# Designing a minibinder for rice pectinesterase inhibitor 8

The target is pectinesterase inhibitor 8 from Oryza sativa subsp. japonica.

Target sequence: TPETACRAAAEEDRRVDYEFCVSRLSHHHDSPDADTWGLAKVAADVGVCIAGDAAYDAKAKLQAAKAGGEREALERCAELYDRMGSAFAAAYDDINRREYAAGKEKAGEAASLARRCDGAFADAGVAPSPLERQTAESVKIAIVCTAITNLVK

Starting binder sequence: QPTMKERYGAYAPVRQYIRANAPDRFEELADKLKAAVLDPSRFDELFRALAEVFGEDIARDFVERLKNP

Backbone model:
């Protein structure tokens, strides 16, 4: 179950946010019947959705943004989040093919892309980032995906 | 069958279109969209739901792009 997998993941990887893990995995329609491998794929798929939502949020904020550093950071983040979605999709494919090292590499790439969005705002002197929540969730699900993949025998 | 990454280029714009143009149906339609991407037998269900909301021409275009990325 999501609870069992998230608990094991959090015990093996201190970066895992247990409550976030359970909440996000439990809402996926595949989770009730998924084994550990299935739940690692669910985590990657949840990452795709988080990235799509984050990209949408960045684009919506861009519509209202005045010219300047914040607008440039929003443009950068929209691109970064779109690339992050592609990275999570690739992670899903790798895990589905039982290519766990490759899948974890793609999840790490996804987290790196998300963190670069926070970096773009920091470079523009904008604090807190208007996309801080979106980046945090992206990093958290990437960690969940990696940690659950590590549990697959 | 196309991989998730191969479908991503069509998947993301369709999801964003649903969110922008039918926000009151977004949760339902986004779920059906994801289900079809993960299980191709569900594309007929997705087509019907999209056609109900956006019409058959748009629904057909989206489903064809998802099937043949």
């Amino acid at each position: 179950t999501p609870e069992t997998a998230c608990r094991a993941a959090a015990e093996e990887d201190r970066r895992v946010d247990y409550e976030f893990c359970v909440s996000r995995l439990s809402h996926h329609h595949d989770s009730p019947d998924a084994d550990t491998w299935g739940l690692a794929k669910v985590a990657a798929d949840v990452g795709v959705c988080i990235a799509g939502d984050a990209a949408y949020d960045a684009k919506a904020k861009l519509q209202a943004a005045k010219a300047g550093g914040e607008r440039e950071a929003l443009e950068r983040c929209a691109e970064l989040y779109d690339r992050m979605g592609s990275a999570f999709a690739a992670a899903y494919d790798d895990i589905n093919r039982r290519e766990y090292a490759a899948g974890k590499e793609k999840a790490g790439e996804a987290a790196s892309l998300a963190r670069r969005c926070d970096g773009a705002f920091a470079d523009a002197g904008v604090a807190p980032s208007p996309l801080e929540r979106q980046t945090a969730e992206s990093v958290k699900i990437a960690i969940v995906c990696t940690a659950i993949t590590n549990l697959v025998k | 069958q196309p991989t998730m990454k191969e479908r991503y280029g069509a998947y993301a714009p369709v999801r964003q279109y649903i969110r922008a143009n039918a926000p009151d149906r977004f949760e339902e339609l986004a779920d059906k969209l994801k289900a079809a991407v993960l299980d191709p037998s569900r594309f007929d269900e997705l087509f019907r739901a999209l056609a109900e909301v956006f019409g058959e021409d748009i629904a057909r275009d989206f489903v064809e792009r998802l099937k043949n990325p």

All structures and binding effects described here are computational predictions, not experimental measurements.

## The binder's first helix and its neighbors

The first design changes binder tyrosine 8 to threonine and tyrosine 11 to glutamate. Tyr8 lies across the target's Val48, Gly85, Ser86 and Ala89 and hydrogen-bonds to its Asp82, while Tyr11 also rests on Val48. The result is predicted to bind more weakly. Thr8 reaches only Val48 and Glu11 has no steady partner, suggesting that the rings cover surface their replacements cannot. The starting sequence remains the baseline, the best design so far.

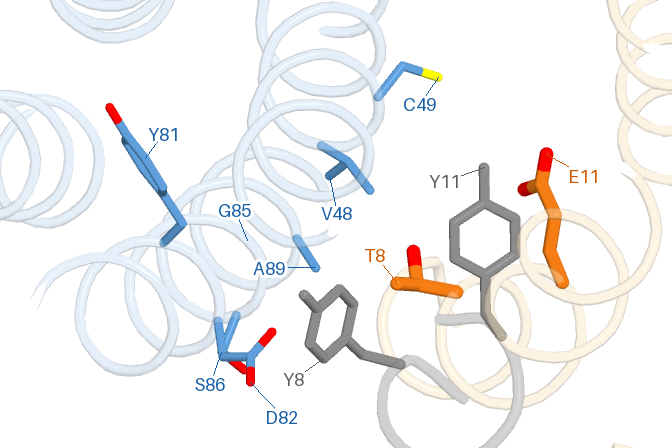
Tyrosine 8 to threonine and tyrosine 11 to glutamate, with old side chains gray, new ones orange and target residues, including Val48 and Asp82, blue. Throughout, dashed lines are the polar contacts of just the one model drawn; only those that persist from model to model count as bonds in the text.

Next, binder lysine 5 goes to alanine and alanine 20 to glycine. Lys5 touches target Ala89 and Ala90 and makes a backbone hydrogen bond to Asp93; Ala20 just grazes target Tyr56. This design is expected to be a slightly stronger binder and becomes the baseline. Ala5 keeps the same contacts, so the long lysine seems dispensable, and binder Arg19 gains a salt bridge to target Asp57.

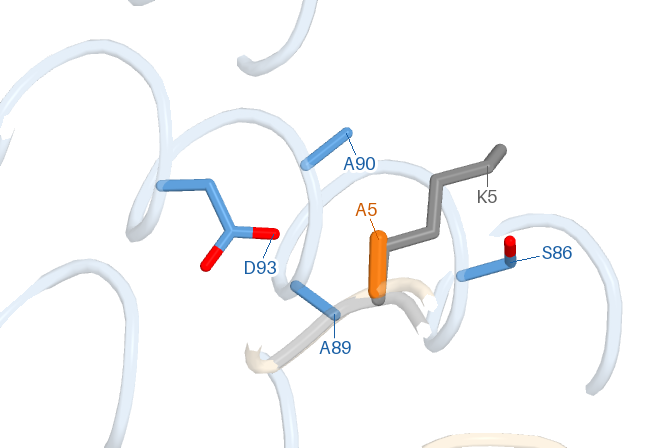
Lysine 5 to alanine, beside target Ala89, Ala90 and Asp93.

Another design mutates binder glutamine 16 to aspartate and aspartate 31 to glutamate. Gln16 leans on target Tyr56 and hydrogen-bonds to Lys59, whereas Asp31 has no steady contact. Predicted binding is about the same, and the baseline stays. Asp16 forms a salt bridge with target Lys59, but losses elsewhere, including binder Arg19's bridge to target Asp57, may cancel the benefit.

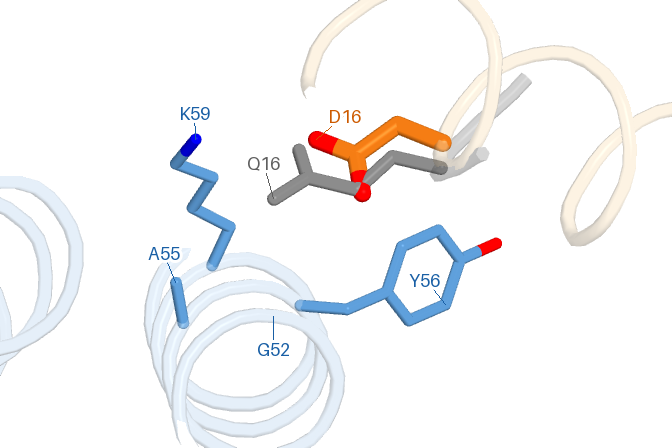
Glutamine 16 to aspartate, near target Tyr56 and Lys59.

Binder threonine 3, which hydrogen-bonds to target Asp93, now changes to tyrosine, and lysine 34, which pairs with target Asp45, to arginine. The pair is expected to make a weaker binder and is dropped. Tyr3 touches target Asp93 and Arg97 without the hydrogen bond, while Arg34 bridges to both Asp30 and Asp45 on the target. With gains as well as losses, the contacts offer no clear explanation.

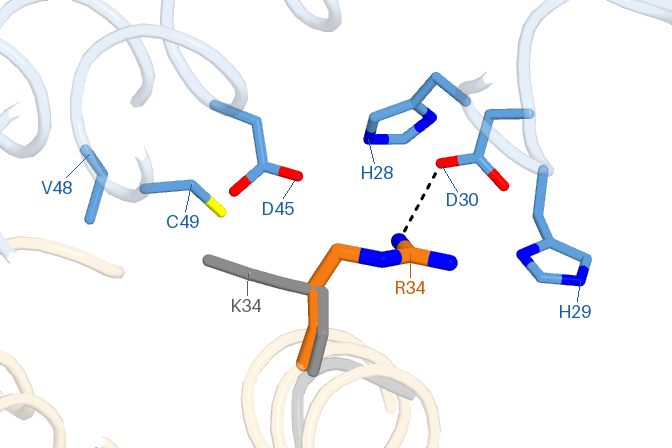
Lysine 34 to arginine, among target His28, Asp30 and Asp45.

## Around the target's Asp53 and Tyr56

Binder tyrosine 11 changes to phenylalanine and arginine 19 to methionine. Tyr11 sits against target Val48, and Arg19 lies along target Tyr56 while forming salt bridges with Asp53 and Asp57. This design is predicted to bind far more weakly, so the baseline holds. Phe11 still covers Val48, but neutral Met19 can make neither bridge. Losing a positive charge beside two acids is a likely cause, though the two mutations are not separated.

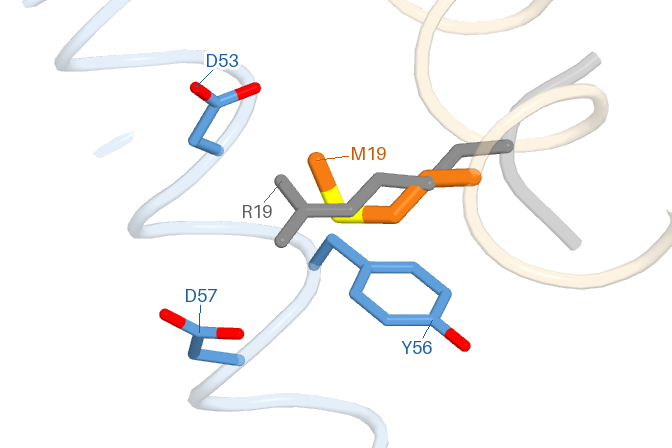
Arginine 19 to methionine, facing target Asp53, Tyr56 and Asp57.

The next mutations are binder glutamine 16 to tyrosine and glycine 20 to phenylalanine. Gln16 contacts target Tyr56 and Lys59, and Gly20 only brushes that tyrosine. A much weaker binder is expected, and neither mutation is kept. No reliable bound arrangement emerges, so crowding by the two new rings is only a guess.

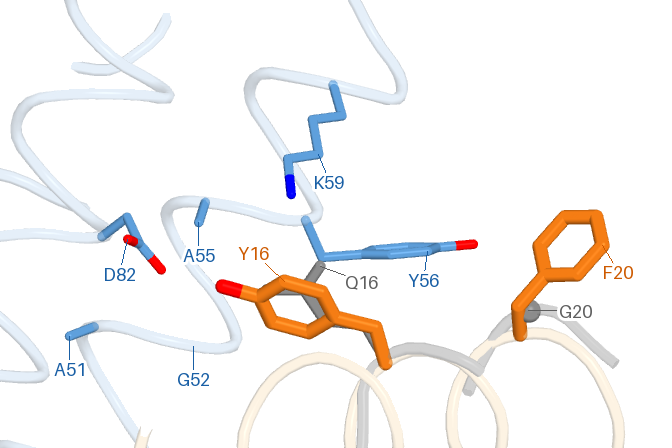
Glutamine 16 to tyrosine and glycine 20 to phenylalanine, near target Tyr56 and Lys59.

Binder arginine 15 to leucine comes alone. The arginine lies against target Cys49 and forms a salt bridge with Asp53. The design is predicted to bind more tightly and becomes the baseline. Leu15 itself hardly reaches target Val48, but binder Gln16 gains contact with target Gly52 and a hydrogen bond to Asp82. Perhaps the helix settles differently; leucine's own contacts do not explain the gain.

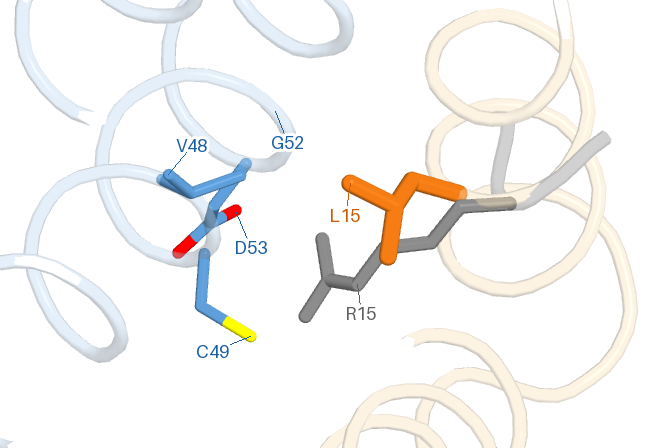
Arginine 15 to leucine, beside target Val48, Cys49 and Asp53.

## The target helix from Asp82 to Asp93

Binder threonine 3 goes to asparagine and alanine 5 to histidine. In this baseline Thr3 only skims target Asp93, while Ala5 touches target Ala89 and Ala90 and bonds to Asp93 through its backbone. Predicted binding is essentially unchanged, and neither mutation is adopted. His5 adds a hydrogen bond to target Ser86, which may do little more than replace one with water.

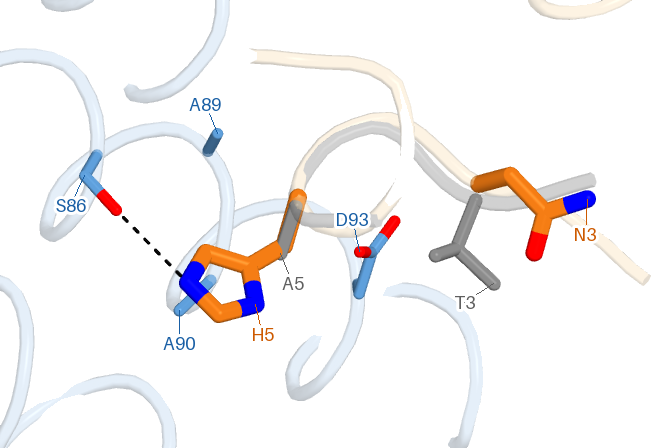
Alanine 5 to histidine and threonine 3 to asparagine, along target Ser86, Ala90 and Asp93.

Three binder mutations arrive together: methionine 4 to phenylalanine, glutamine 16 to aspartate and lysine 34 to serine. Met4 rests on target Ala89 and Tyr92, Gln16 hydrogen-bonds to target Lys59 and Asp82, and Lys34 touches target Val48 and pairs with Asp45. The combination is expected to be a stronger binder, and all three carry forward.

Phe4 keeps methionine's contacts and extends to target Asp45 and Val48. Asp16 forms a salt bridge with target Lys59, and Ser34 hydrogen-bonds to target Asp45. The broader reach of the ring plausibly helps, but no single mutation can take the credit.

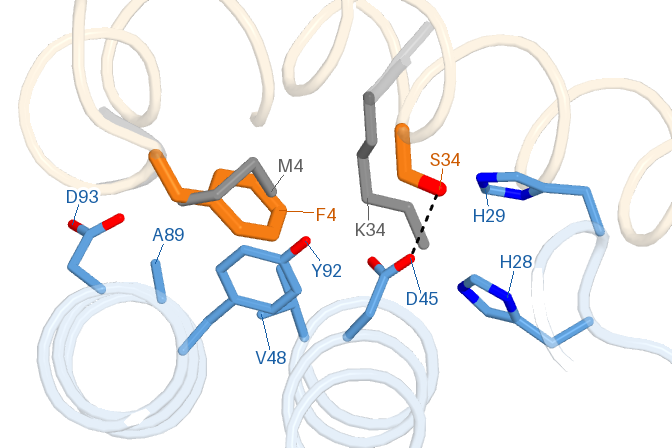
Methionine 4 to phenylalanine and lysine 34 to serine, with target Asp45, Val48 and Tyr92.

Binder tyrosine 8 then changes to valine, and arginine 42, on the third helix, to glutamine. Tyr8 spans target Val48, Gly85 and Ser86 and bonds to Asp82; Arg42 engages target His29 and Asp30. The design is predicted to bind much more weakly and is set aside. Val8 touches only target Ala89, Gln42 has no steady partner, and binder Asp16 loses its salt bridge. Either mutation could be costly, since each removes polar contacts.

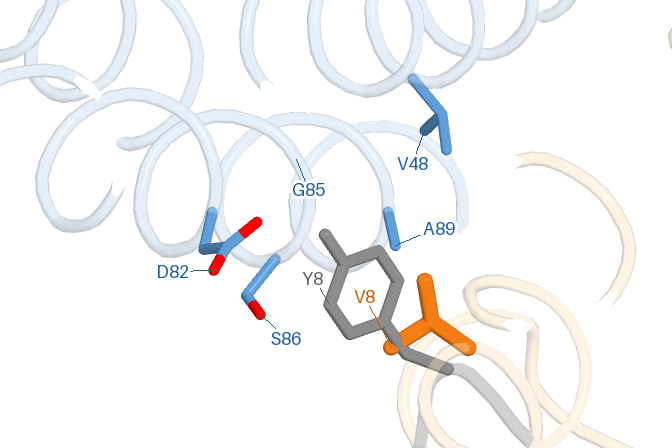
Tyrosine 8 to valine, among target Val48, Asp82, Ser86 and Ala89.

Binder alanine 12, in faint contact with target Asp82, is mutated to lysine. The design is expected to bind about as well as the baseline, which stays. Lys12 makes a salt bridge to Asp82, but it also approaches the target's positive Lys59, and binder Tyr8 loses its hydrogen bonds to Asp82. One interaction seems to be traded for another.

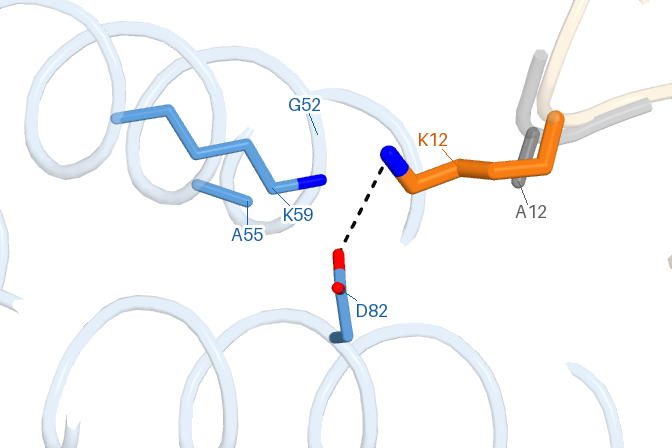
Alanine 12 to lysine, near target Lys59 and Asp82.

## The binder's second helix and the target's His29 loop

Binder glutamate 27 goes to glutamine and aspartate 31 to glutamate. Glu27 hydrogen-bonds to target His27, and Asp31 now touches target His28 and hydrogen-bonds to His29. This design is predicted to bind more weakly and is not kept. Glu31 preserves the bonds to His29, but Gln27 makes only glancing contact with His27. That lost bond may contribute, as may binder Phe4 losing touch with target Asp45.

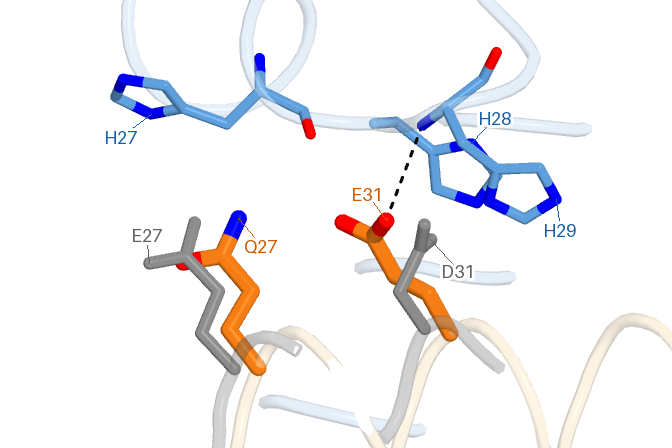
Aspartate 31 to glutamate and glutamate 27 to glutamine, beside target His27, His28 and His29.

Binder aspartate 31 to glutamate is next paired with leucine 15 to arginine. Asp31 holds target His28 and His29, while Leu15 lightly brushes target Val48, Cys49 and Gly52. The pair is predicted to bind slightly more tightly and becomes the baseline. Arg15 again meets target Cys49 and bridges to Asp53, while Glu31 rests on target His29 without hydrogen bonds. Leucine was favored earlier, so the preference at position 15 may depend on the surrounding mutations.

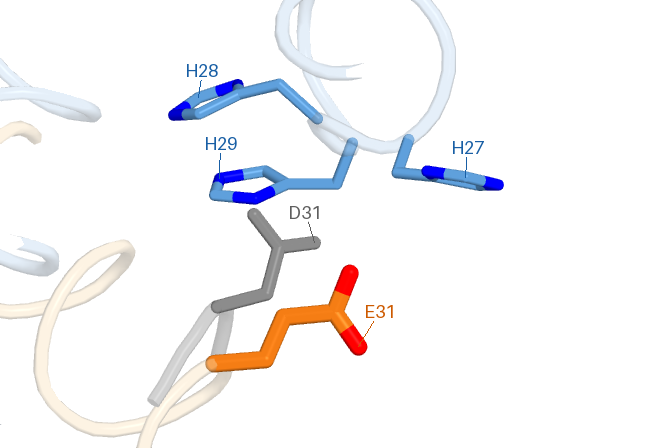
Aspartate 31 to glutamate, with target His27, His28 and His29.

Binder threonine 3 changes to asparagine and leucine 38 to tryptophan. Thr3 hydrogen-bonds to target Asp93, and Leu38 fits against target Asp45 and Tyr92. The result is expected to be a far weaker binder, leaving the baseline in place. Asn3 loses the hydrogen bond, and Trp38 trades Asp45 for target Asp93 and Asn96. Asn3 appeared earlier without evident harm, which points toward tryptophan's bulk, although Thr3 had no hydrogen bond to lose then.

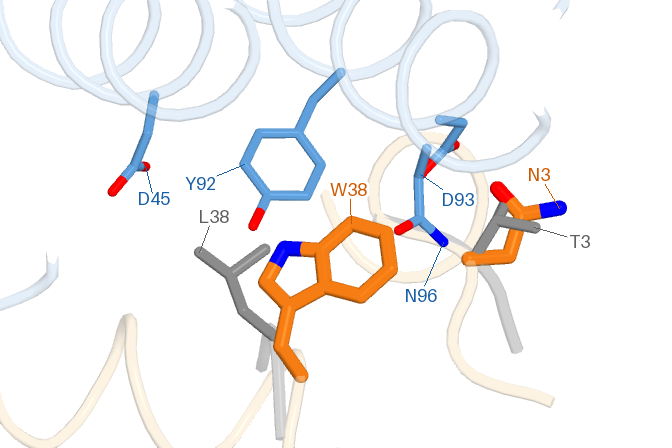
Leucine 38 to tryptophan and threonine 3 to asparagine, near target Asp45, Tyr92 and Asp93.

## The target's Asp45, Val48 and the interface rim

Binder tyrosine 11 goes to valine and serine 34 to threonine. Tyr11 covers target Val48, and Ser34 hydrogen-bonds to target Asp45. This design is predicted to bind far more weakly and is discarded. Val11 has no steady contact, Thr34 touches Asp45 without bonding, and binder Arg15 loses its salt bridge. Both replacements branch close to the backbone, which may suit these helical positions poorly.

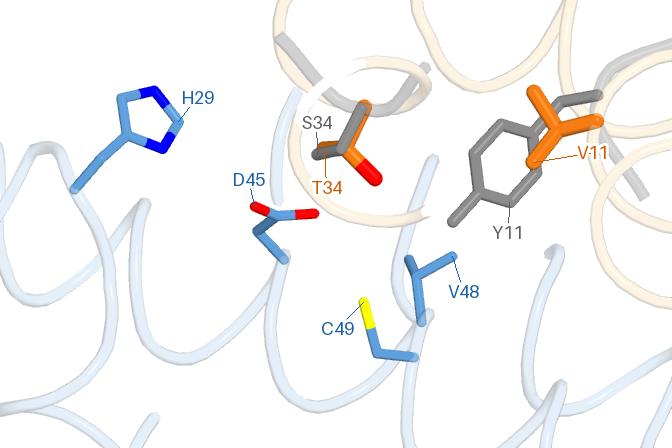
Serine 34 to threonine and tyrosine 11 to valine, beside target Asp45 and Val48.

Another design takes binder tyrosine 11 to asparagine and arginine 15 to tyrosine. Tyr11 contacts target Val48, and Arg15 contacts target Cys49 and Asp53. A much weaker binder is expected, so the baseline stands. The complex cannot be modelled with confidence, though giving up both a nonpolar contact and a salt bridge is a plausible cause.

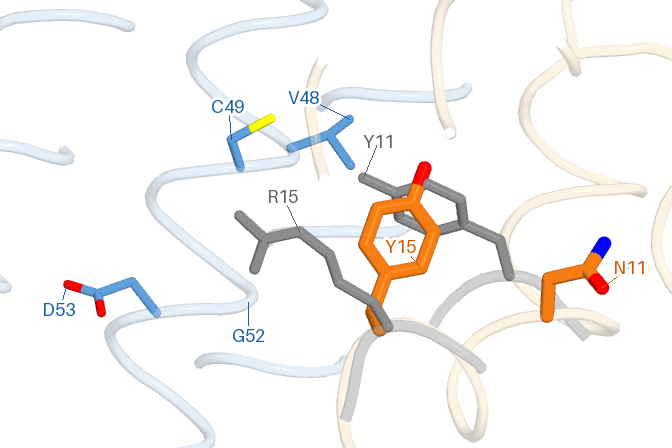
Arginine 15 to tyrosine and tyrosine 11 to asparagine, near target Val48, Cys49 and Asp53.

Binder threonine 3 changes to lysine and leucine 38 to valine. Thr3 bonds to target Asp93, while Leu38 spans target Asp45 and Tyr92. The design is predicted to bind slightly more weakly and is not adopted. Lys3 only grazes Asp93 despite their opposite charges, Val38 reaches just Tyr92, and binder Ser34 loses its bond to Asp45. New contacts from the binder's first two residues may soften these losses.

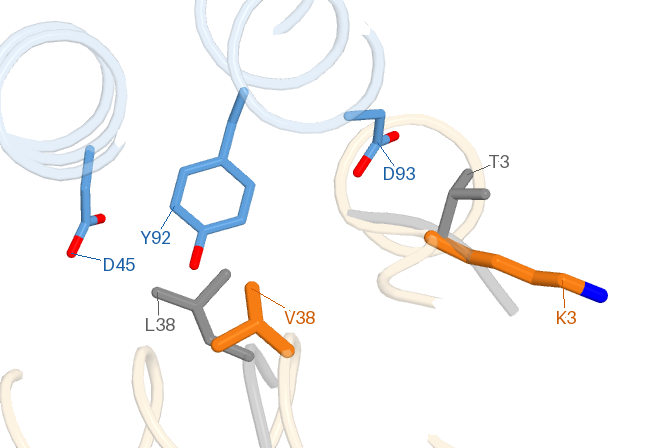
Leucine 38 to valine and threonine 3 to lysine, with target Asp45, Tyr92 and Asp93.

Binder glutamate 31, resting against target His29, is mutated alone to asparagine. Predicted binding hardly moves, and the baseline keeps Glu31. Asn31 makes only slight contact with His29, suggesting that neither this contact nor the negative charge matters much here.

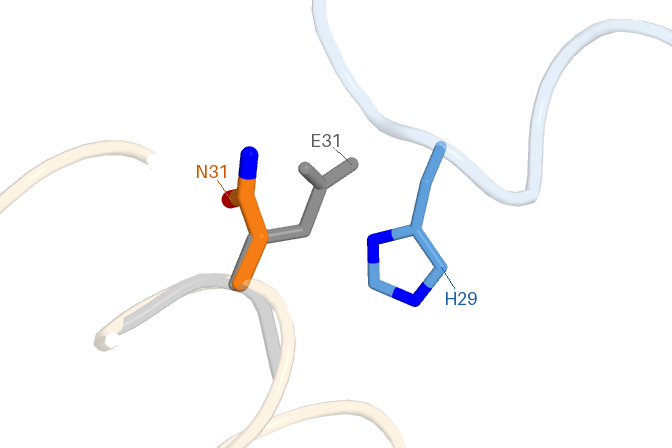
Glutamate 31 to asparagine, beside target His29.

Binder threonine 3 goes to histidine, tyrosine 11 to tryptophan and glutamate 31 to glutamine. The old residues contact target Asp93, Val48 and His29, respectively. This combination is expected to be a weaker binder and is not kept. Trp11 covers target Val48 and Cys49, and Gln31 still meets His29. However, His3 lacks the hydrogen bond to Asp93 and binder Ser34 loses its bond to target Asp45, which may outweigh the larger ring's reach.

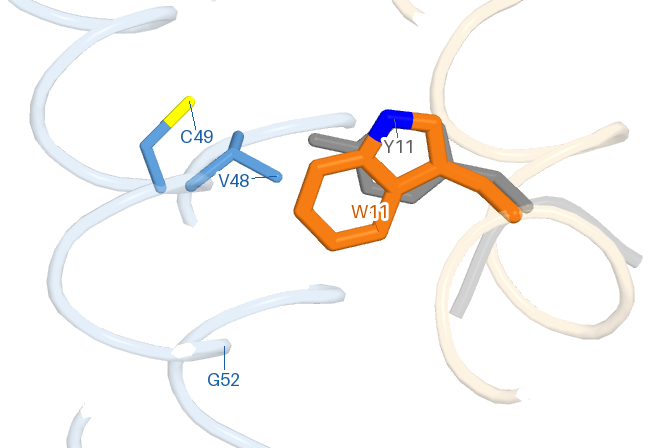
Tyrosine 11 to tryptophan, near target Val48, Cys49 and Gly52.

## The whole interface

The best design overall is: QPTFAERYGAYAPVRDYIRGNAPDRFEELAEKLSAAVLDPSRFDELFRALAEVFGEDIARDFVERLKNP

It differs from the start at Phe4, Ala5, Asp16, Gly20, Glu31 and Ser34. It is predicted to bind far more tightly than the start, with a confidently modelled interface.

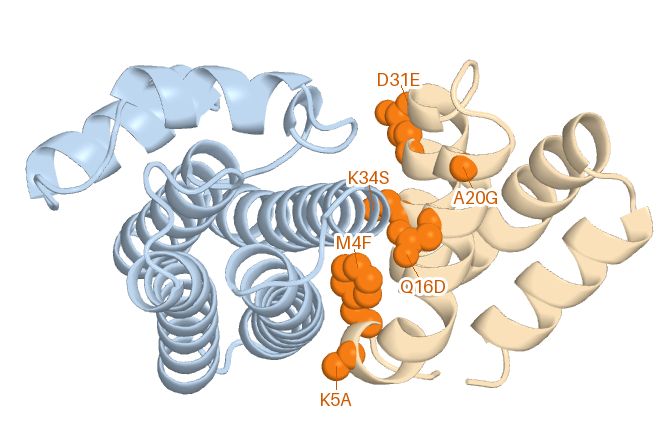
The final complex, with the target pale blue, the binder pale orange and side chains that differ from the start as orange spheres.

The predictions favor a binder that lays aromatic side chains over the target's Val48 and the neighboring helix. Binder Phe4 reaches target Ala89 and Tyr92, Tyr8 covers target Gly85 and Ser86 and bonds to the Asp82 backbone, and both join Tyr11 on Val48. Beside this patch they favor complementary charges, with binder Arg19 facing target Asp53 and binder Asp16 facing target Lys59. Binder position 15 can take arginine or leucine, depending on context.

At the edges, modest side chains fare best: binder Thr3 bonding to target Asp93, Ser34 bonding to target Asp45, and Leu38 against target Tyr92. Binder positions 5 and 31 appear tolerant.

The predictions argue against small replacements for binder tyrosines 8 and 11, loss of the charge at 19, and large rings at 15, 16, 20 or 38, although each warning comes from mutations made in combination. They also suggest that an added salt bridge or hydrogen bond is worth little if it displaces contacts the binder already makes.